The target was the heavy metal resistance protein CzcR from Hyphomicrobiales.

Target sequence: MLRDENERLRARIDELEHALFRDVSLPIEWRLTVQEARVFGVLVTRSLATRTAILAALYDDLGRDQAEAKIADVFVCKIRKKLKPFGIEIHTRWGEGWYLDEDQRESLRQMLWRPQT

Starting nanobody, numbered sequentially along the chain: QVQLVESGGGLVQPGGSLRLSCAASGFTFNAYYMNWVRQPPGKGLEWVSGIQAFVNETTYADSVEGRFTIIRDNDKKMVYLQMTSLKTEDTAVYYCARERLRRRRRRRRRLLVEGQGTQVTVSS

Structure prediction before any mutation:
Amino acid sequence: MLRDENERLRARIDELEHALFRDVSLPIEWRLTVQEARVFGVLVTRSLATRTAILAALYDDLGRDQAEAKIADVFVCKIRKKLKPFGIEIHTRWGEGWYLDEDQRESLRQMLWRPQT
Amino acid sequence: QVQLVESGGGLVQPGGSLRLSCAASGFTFNAYYMNWVRQPPGKGLEWVSGIQAFVNETTYADSVEGRFTIIRDNDKKMVYLQMTSLKTEDTAVYYCARERLRRRRRRRRRLLVEGQGTQVTVSS
């Protein structure tokens, strides 16, 4: 009971943090689509981007079957190719998901999440 | 262990060209803004050029803009400074420096000189 509530609260916090990241302007030269930017937001805001978290960021209407699970892999592949020239490396954790090097993730958050004008 | 190793300096005549290299190791190179700074004889350090992480943005001191080009190679973990139209006032020890990202709302950058530098001498 308490463990289930803790897991639900953490999932809600992650969703809220990702939603806040959607207001962040990404560099135009990365050429990420809207959906790719949503997936990139999961990689930046979390230490591990699970397939489930990526699918949730892509919108509820995508469904949950095996064919749609592969959509997460496709988006990560596209993002990886687009961002590699900028020195951003996306790593795979077998059976769990994808992640950024922690130094890169923190530097990206500092660059992208800058409040002010 | 963090290492920045500069090379490619030398003696060159005014109007000449040189390409400086900086080999980086011991840290996550792709996560840092990289810069060139120089120390003219008998003077303090002065900033020369910078190149951003994650985007294709470069900046230059007014005194070198149009003559120097900064380049980074993330695969090789290298930073270069292509210098052309060299002048006697470009004579200095050149260092590459990584930039701390723990933001400063302040005006000053905080650049760490961590290598031995490479001497550039521009003389007739």

Every structure and binding outcome here is a prediction from a modelled interface, not a measurement.

## Mutant 1: R103E

R103E reversed a charge in the binder's arginine-rich CDR3 loop, where Arg103 only grazed the target's Gln110. The mutation was predicted to be binding-neutral.

Glu103 made no lasting contact with the target, so the position probably lay too far out for its charge to matter. The starting design remained the baseline, the best design so far and the parent of the next mutant.

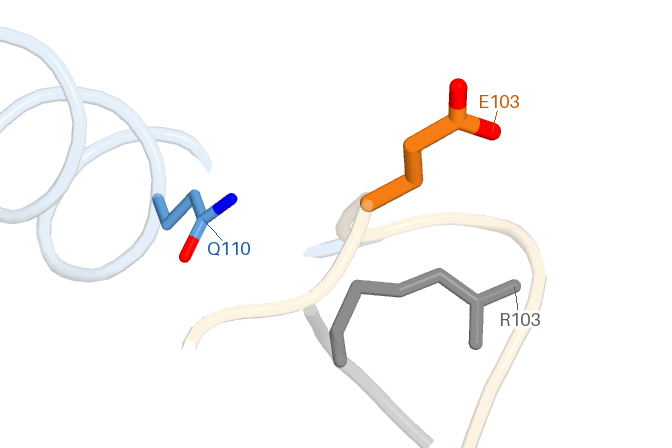
R103E near target Gln110, with the old binder laid onto the new pose, the old side chain in gray, the new one in orange and the target in blue. Only one of the repeated predictions is pictured each time, with dashes for its possible hydrogen bonds; some don't hold up in repeat predictions, and the text doesn't count them.

## Mutant 2: T28I and R105G

T28I replaced Thr28 in CDR1, which hydrogen-bonded to and rested against the target's Asp103. R105G removed a CDR3 side chain with no stable target contact. Introduced into the baseline, the pair produced a predicted loss in binding.

The mutant could not be placed reliably on the target and was dropped. Isoleucine lacks threonine's hydroxyl, so losing the hydrogen bond was a plausible cause, although glycine may also have loosened CDR3.

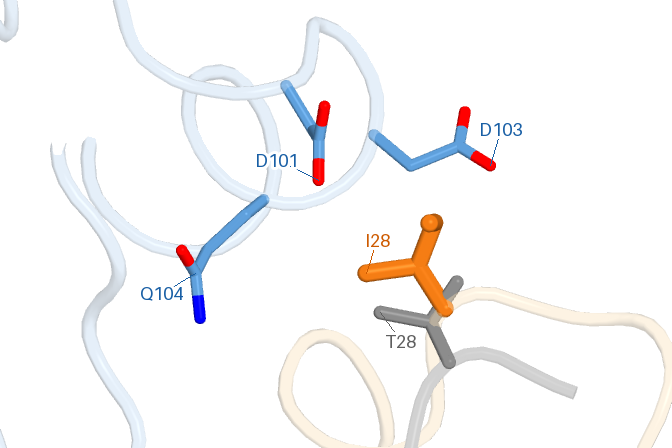
T28I beside target Asp101, Asp103 and Gln104.

## Mutant 3: A31L and R102Y

A31L enlarged Ala31 in CDR1, which sat against the target's Asp103 and Gln104 and made a backbone hydrogen bond to its Ser107. R102Y changed a CDR3 arginine that brushed target Gln110. If these mutations were made, the prediction ran, binding would be severely compromised.

No trustworthy bound structure emerged, and the baseline stood. Leucine may have been too large for a space that suited a methyl group, but its effect could not be separated from the tyrosine's.

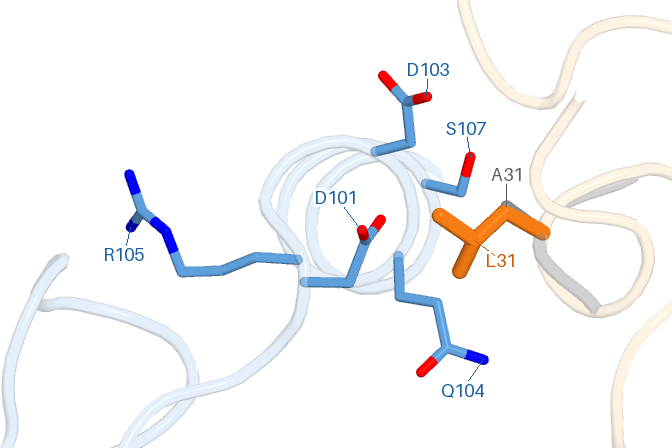
A31L laid onto the baseline pose, near target Asp103, Gln104 and Ser107.

## Mutant 4: V55W and R105K

V55W put a large aromatic group in CDR2, where Val55 lay against the target's Pro27 and Glu29. R105K kept the positive charge at a binder position without a regular partner. Together they were a large predicted loss for binding.

The binding geometry was uncertain, and neither was kept. Because arginine to lysine is a mild change, a poorly fitting tryptophan was the likelier explanation, though it was not tested alone.

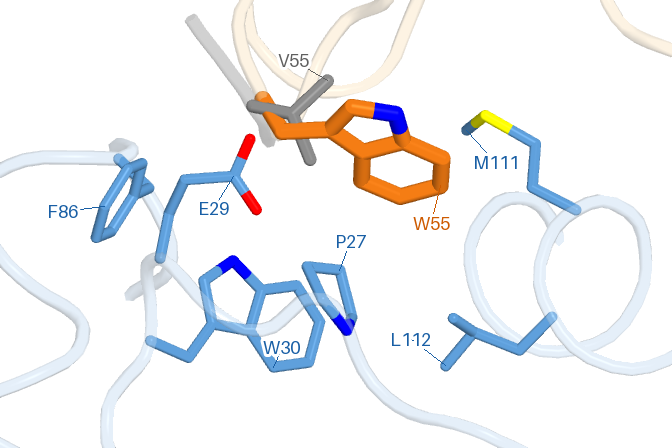
V55W with target Pro27, Glu29, Trp30 and Met111.

## Mutant 5: V55P and R105S

V55P exchanged the same valine, beside target Pro27 and Glu29, for proline, while R105S shortened the binder's unengaged Arg105. In the baseline, these mutations produced a steep fall in predicted binding.

The model gave no dependable contacts to inspect, and both were discarded. Proline restricts the backbone and has no amide hydrogen, so it might have distorted CDR2, with the serine's share unknown.

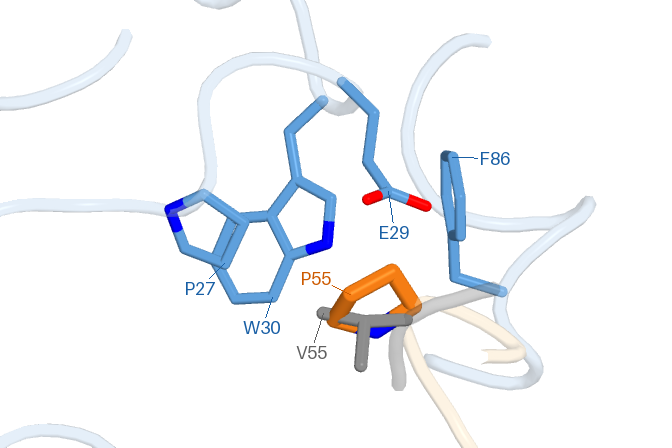
V55P laid onto the baseline pose, near target Pro27, Glu29, Trp30 and Phe86.

## Mutant 6: A31H and L101S

A31H placed a ring where the binder's Ala31 met target Asp103, Gln104 and Ser107. L101S put a small polar residue in place of CDR3's Leu101, which leaned on that same Ser107. With both made, binding was expected to be badly compromised.

The complex had no well-defined arrangement, and the baseline was unchanged. Crowding at binder position 31 would fit both this result and mutant 3, but losing the leucine's packing could also have contributed.

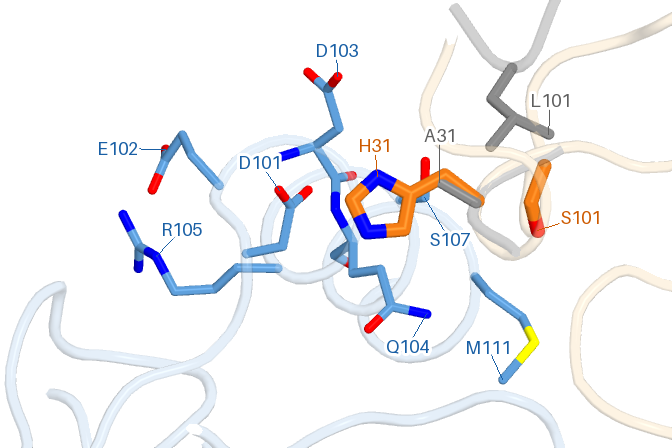
A31H and L101S laid onto the baseline pose, near target Asp103, Gln104, Ser107 and Met111.

## Mutant 7: T28Y and R103Y

T28Y and R103Y replaced the threonine bonded to target Asp103 and the arginine skimming target Gln110. The two tyrosines were a loss for predicted binding.

The binder's placement was unreliable, and the pair was set aside. Binder position 103 had already tolerated glutamate, which pointed tentatively to position 28. Tyrosine keeps a hydroxyl but carries it much farther from the backbone, on a bulky ring.

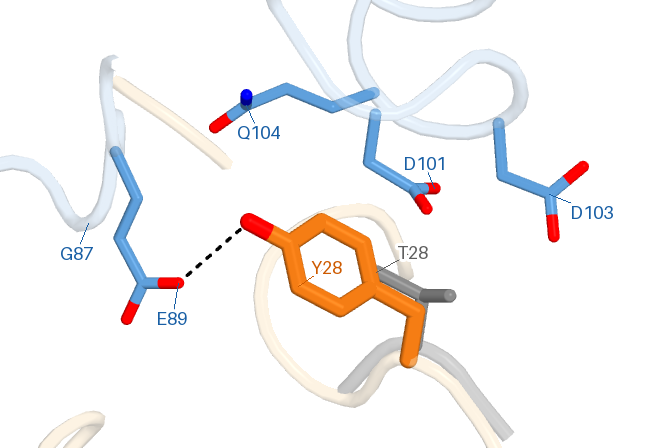
T28Y among target Glu89, Asp101, Asp103 and Gln104.

## Mutant 8: N30H and V55M

N30H altered Asn30 in CDR1, which nestled against the target's Gly87 and hydrogen-bonded to its backbone. V55M lengthened the side chain next to target Pro27 and Glu29. Added to the baseline, they produced a large computed loss in binding.

No convincing bound arrangement was found, and neither was carried forward. Histidine may have disrupted the close approach to the target backbone, or flexible methionine may have substituted poorly for compact, branched valine.

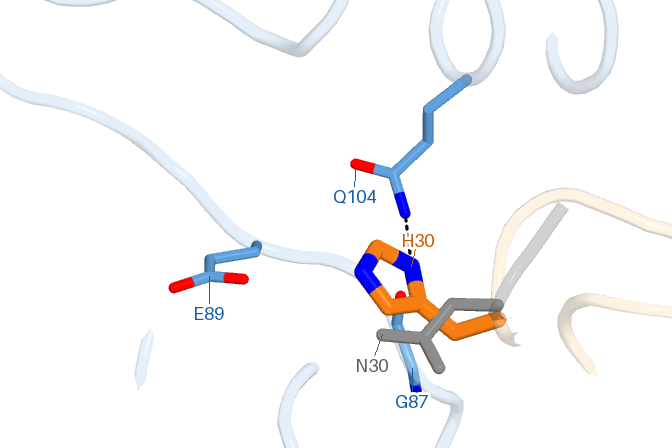
N30H beside target Gly87, Glu89 and Gln104.

## Mutant 9: T28S

T28S removed a methyl group from the binder's Thr28 while preserving the hydroxyl, at the site of its hydrogen bond to target Asp103. With this mutation made, binding was predicted to improve.

Ser28 still rested against target Asp103 but now hydrogen-bonded to target Asp101. The smaller side chain probably had more freedom to aim its hydroxyl within this acidic patch, a reading consistent with the losses in mutants carrying isoleucine or tyrosine here. T28S entered the baseline.

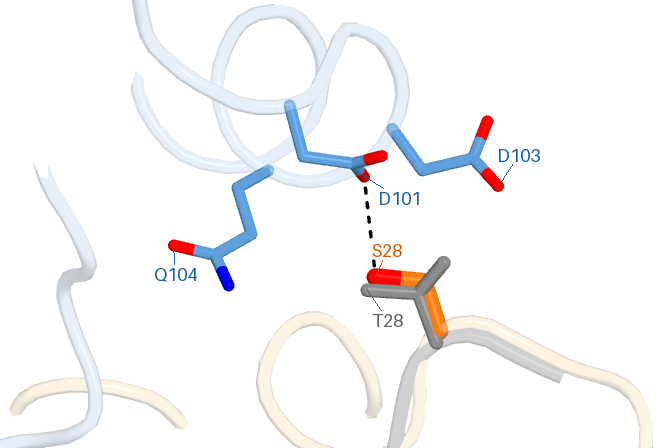
T28S with target Asp101, Asp103 and Gln104.

## Mutant 10: N56W and R102H

N56W replaced Asn56 in CDR2, which hydrogen-bonded to target Glu29 through both backbone and side chain. R102H changed an arginine in glancing contact with target Gln110. The combination was a predicted loss for binding.

Trp56 lay against target Phe86 and no longer bonded to Glu29, while the binder's His102 made a backbone hydrogen bond to target Gln110. The new contacts apparently did not repay those lost, although neither mutation was isolated. Both were dropped.

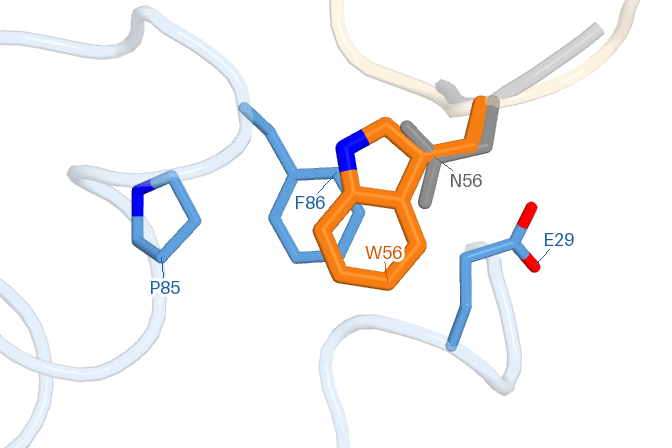
N56W near target Glu29, Pro85 and Phe86.

## Mutant 11: N30G

N30G removed the side chain with which the binder's Asn30 engaged target Gly87. Introduced into the baseline, it produced a loss in modelled binding.

Gly30 only skimmed the target's Gly87 and Gln104, and the binder's Ser28 and Ala31 both lost their packing against target Asp103. The asparagine therefore seemed to help seat the surrounding stretch of CDR1 as well as making its own bond. It was retained.

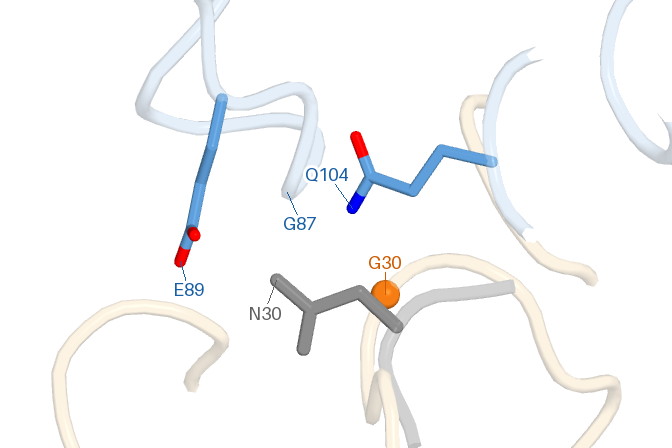
N30G with target Gly87, Glu89 and Gln104.

## Mutant 12: V55K

V55K brought a positive charge to the spot where the binder's Val55 touched target Pro27 and Glu29. If this mutation were made, the model indicated, binding would suffer greatly.

Lys55 kept the contact with Pro27 but lost that with Glu29, forming no salt bridge. A new hydrogen bond from binder Asn30 to target Glu89 did not make up the difference. Taken with the tryptophan, proline and methionine mutants, this suggested a need for valine's short, branched, nonpolar shape. Val55 stayed.

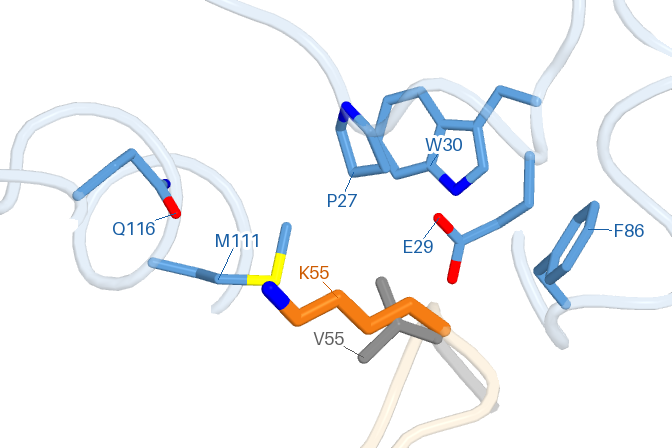
V55K among target Pro27, Glu29, Trp30 and Met111.

## Mutant 13: Y33F

Y33F took the hydroxyl off Tyr33, a CDR1 residue that lightly touched the target's Met111. The mutation was computed to be binding-neutral.

Phe33 had no persistent target contact, suggesting that neither the hydroxyl nor the light touch had contributed much. The baseline kept its tyrosine.

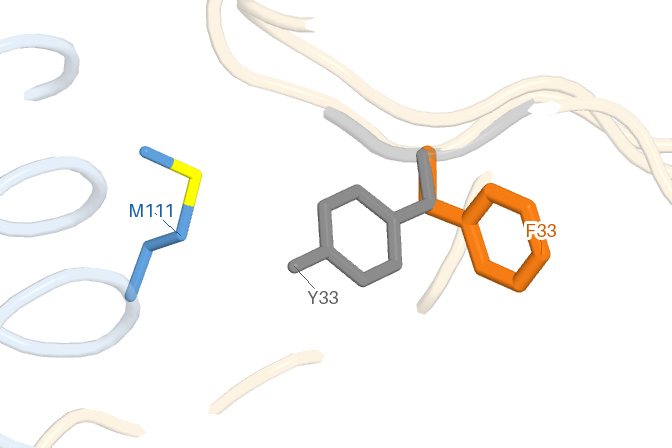
Y33F near target Met111.

## Mutant 14: Y33A

Y33A removed the whole ring of the same tyrosine, at the edge of target Met111. Introduced into the baseline, it produced a predicted gain in binding.

Ala33 itself did not engage the target, but the binder's Tyr32 gained a hydrogen bond to target Asp103, and its Phe54 gained contact with target Gly87. Since phenylalanine had made little difference, removing the ring's bulk probably let nearby residues settle more favorably. Y33A joined T28S in the baseline.

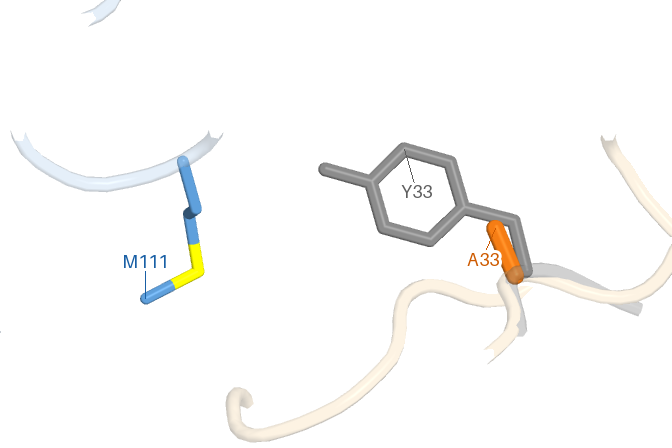
Y33A near target Met111.

## Mutant 15: Q52K and R100E

Q52K added a positive charge in CDR2, and R100E reversed one in CDR3. Neither original residue held a stable contact with the target. The pair was a gain for predicted binding.

The new side chains also stayed clear of the target, although the binder's Leu101 picked up contact with target Glu106. Direct contacts thus explained little. The altered charges may have shifted the loops, but neither mutation could be credited alone. Both joined the baseline.

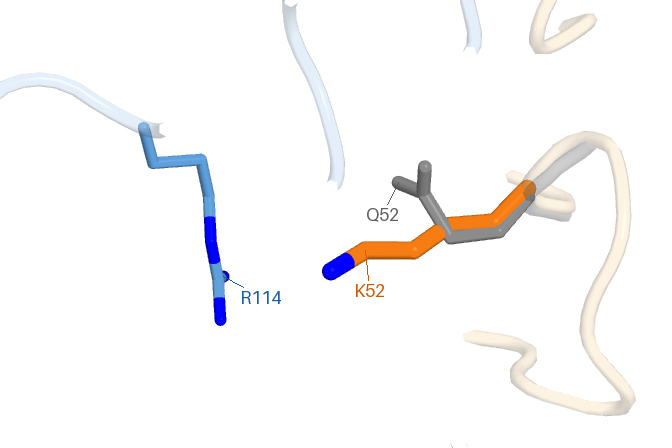
Q52K shown with target Arg114.

## Mutant 16: S28T and F54G

S28T restored threonine where the binder's Ser28 bonded to target Asp101 and touched Asp103. F54G stripped the ring from Phe54 in CDR2, which lay among the target's Ile88, Gln104, Ser107, Leu108 and Met111 and made a backbone hydrogen bond to its Trp30. With both made, binding was expected to be severely impaired.

The mutant had no credible position on the target and was not kept. Threonine had already compared unfavorably with serine, but it had supported a defined complex, so suspicion fell mainly on the missing ring.

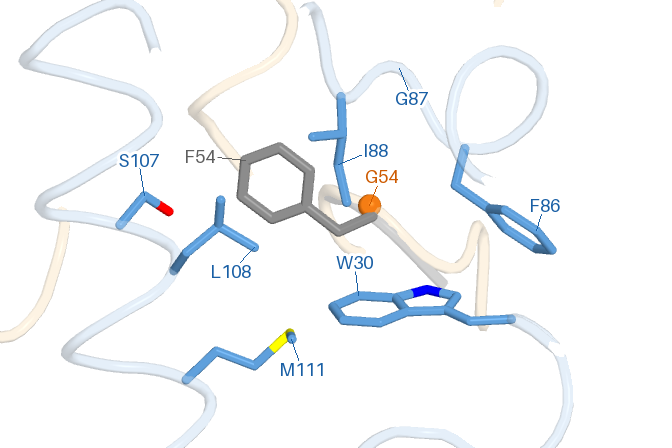
F54G in the double mutant, laid onto the baseline pose near target Trp30, Ile88, Leu108 and Met111.

## Mutant 17: F54G

F54G alone removed the ring from among target Ile88, Leu108 and Met111, leaving the binder's Ser28 in place. Introduced into the baseline, it produced a large predicted loss in binding.

Again the bound structure was uncertain, showing that this mutation sufficed without S28T. Glycine probably left a largely hydrophobic pocket empty and may have loosened the backbone that bonded to target Trp30. The baseline stood.

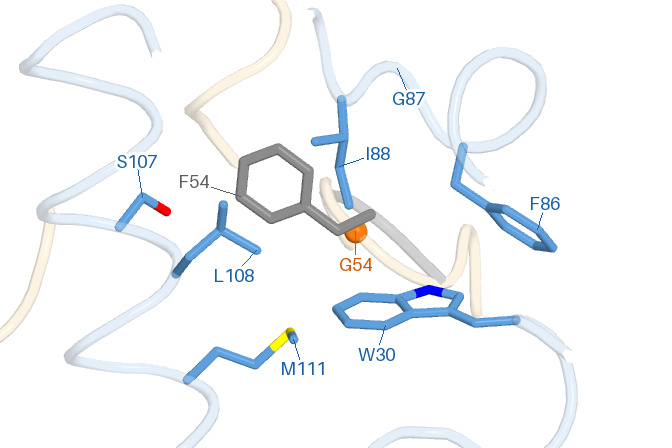
F54G alone, laid onto the baseline pose near target Trp30, Ile88, Leu108 and Met111.

## Mutant 18: N30S and F54Y

N30S shortened the binder residue bonded to the backbone of target Gly87, and F54Y added a hydroxyl to the ring lying among target Ile88, Leu108 and Met111. If both were made, the prediction indicated, binding would be compromised.

Each kept its predecessor's contacts, with Ser30 adding a hydrogen bond to target Gln104 and Tyr54 one to target Ser107. However, target Asp103 lost its packing with the binder's Ala31 and Tyr32, along with its hydrogen bond to Tyr32. Either mutation might have pulled CDR1 out of position, at a cost greater than the new bonds were worth. Neither was adopted.

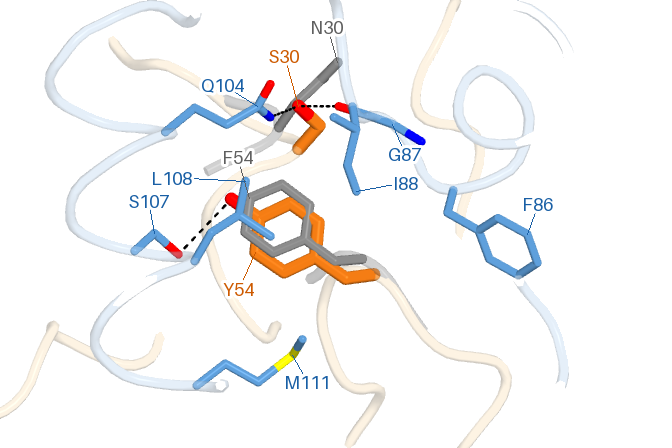
N30S and F54Y with target Gly87, Ile88, Gln104, Ser107 and Met111.

## What the predictions favored

The best design was mutant 15, carrying T28S, Y33A, Q52K and R100E. It had a confidently modelled interface and was predicted to bind far better than the starting nanobody.

Final sequence: QVQLVESGGGLVQPGGSLRLSCAASGFSFNAYAMNWVRQPPGKGLEWVSGIKAFVNETTYADSVEGRFTIIRDNDKKMVYLQMTSLKTEDTAVYYCAREELRRRRRRRRRLLVEGQGTQVTVSS

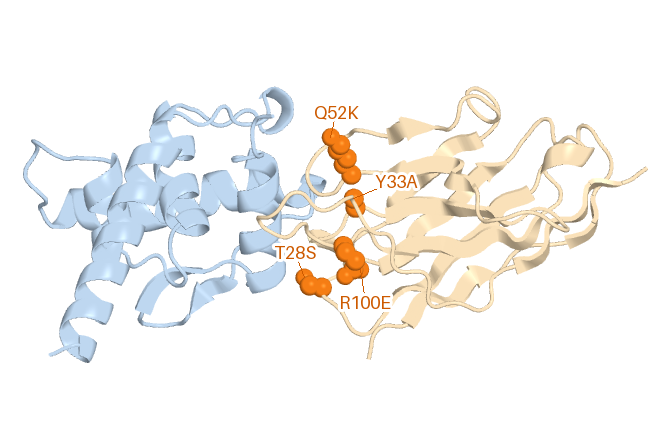
The whole final complex, with the target in pale blue, the binder in pale orange and the side chains changed by T28S, Y33A, Q52K and R100E as orange spheres.

In CDR2, the predictions favored a hydrophobic anchor with a polar edge. Phe54 filled the pocket lined by target Ile88, Leu108 and Met111, compact Val55 lay against target Pro27, Glu29 and Met111, and Asn56 held target Glu29 through a backbone hydrogen bond.

In CDR1, they favored a close fit and well-placed hydrogen bonds: a small hydroxyl-bearing residue at 28 for target Asp101, asparagine at 30 for the backbone of target Gly87, and alanine at 31 against target Asp103 and Gln104. Alanine at 33 appeared to help Tyr32 reach target Asp103. CDR3 contributed through Leu101, against target Glu106 and Ser107, and Arg102, against target Gln110 and Pro115. The binder's Lys52 and Glu100 were favored as a pair, apparently indirectly.

The predictions argued most clearly against removing the side chain at binder position 54 or 30, or placing lysine at 55. More tentatively, because the evidence came from double mutants, they disfavored bulk at 28, 31 and 56 and the other replacements for Val55. They also argued against adding hydrogen bonds at the expense of the fit around the target's Asp103 and Glu29.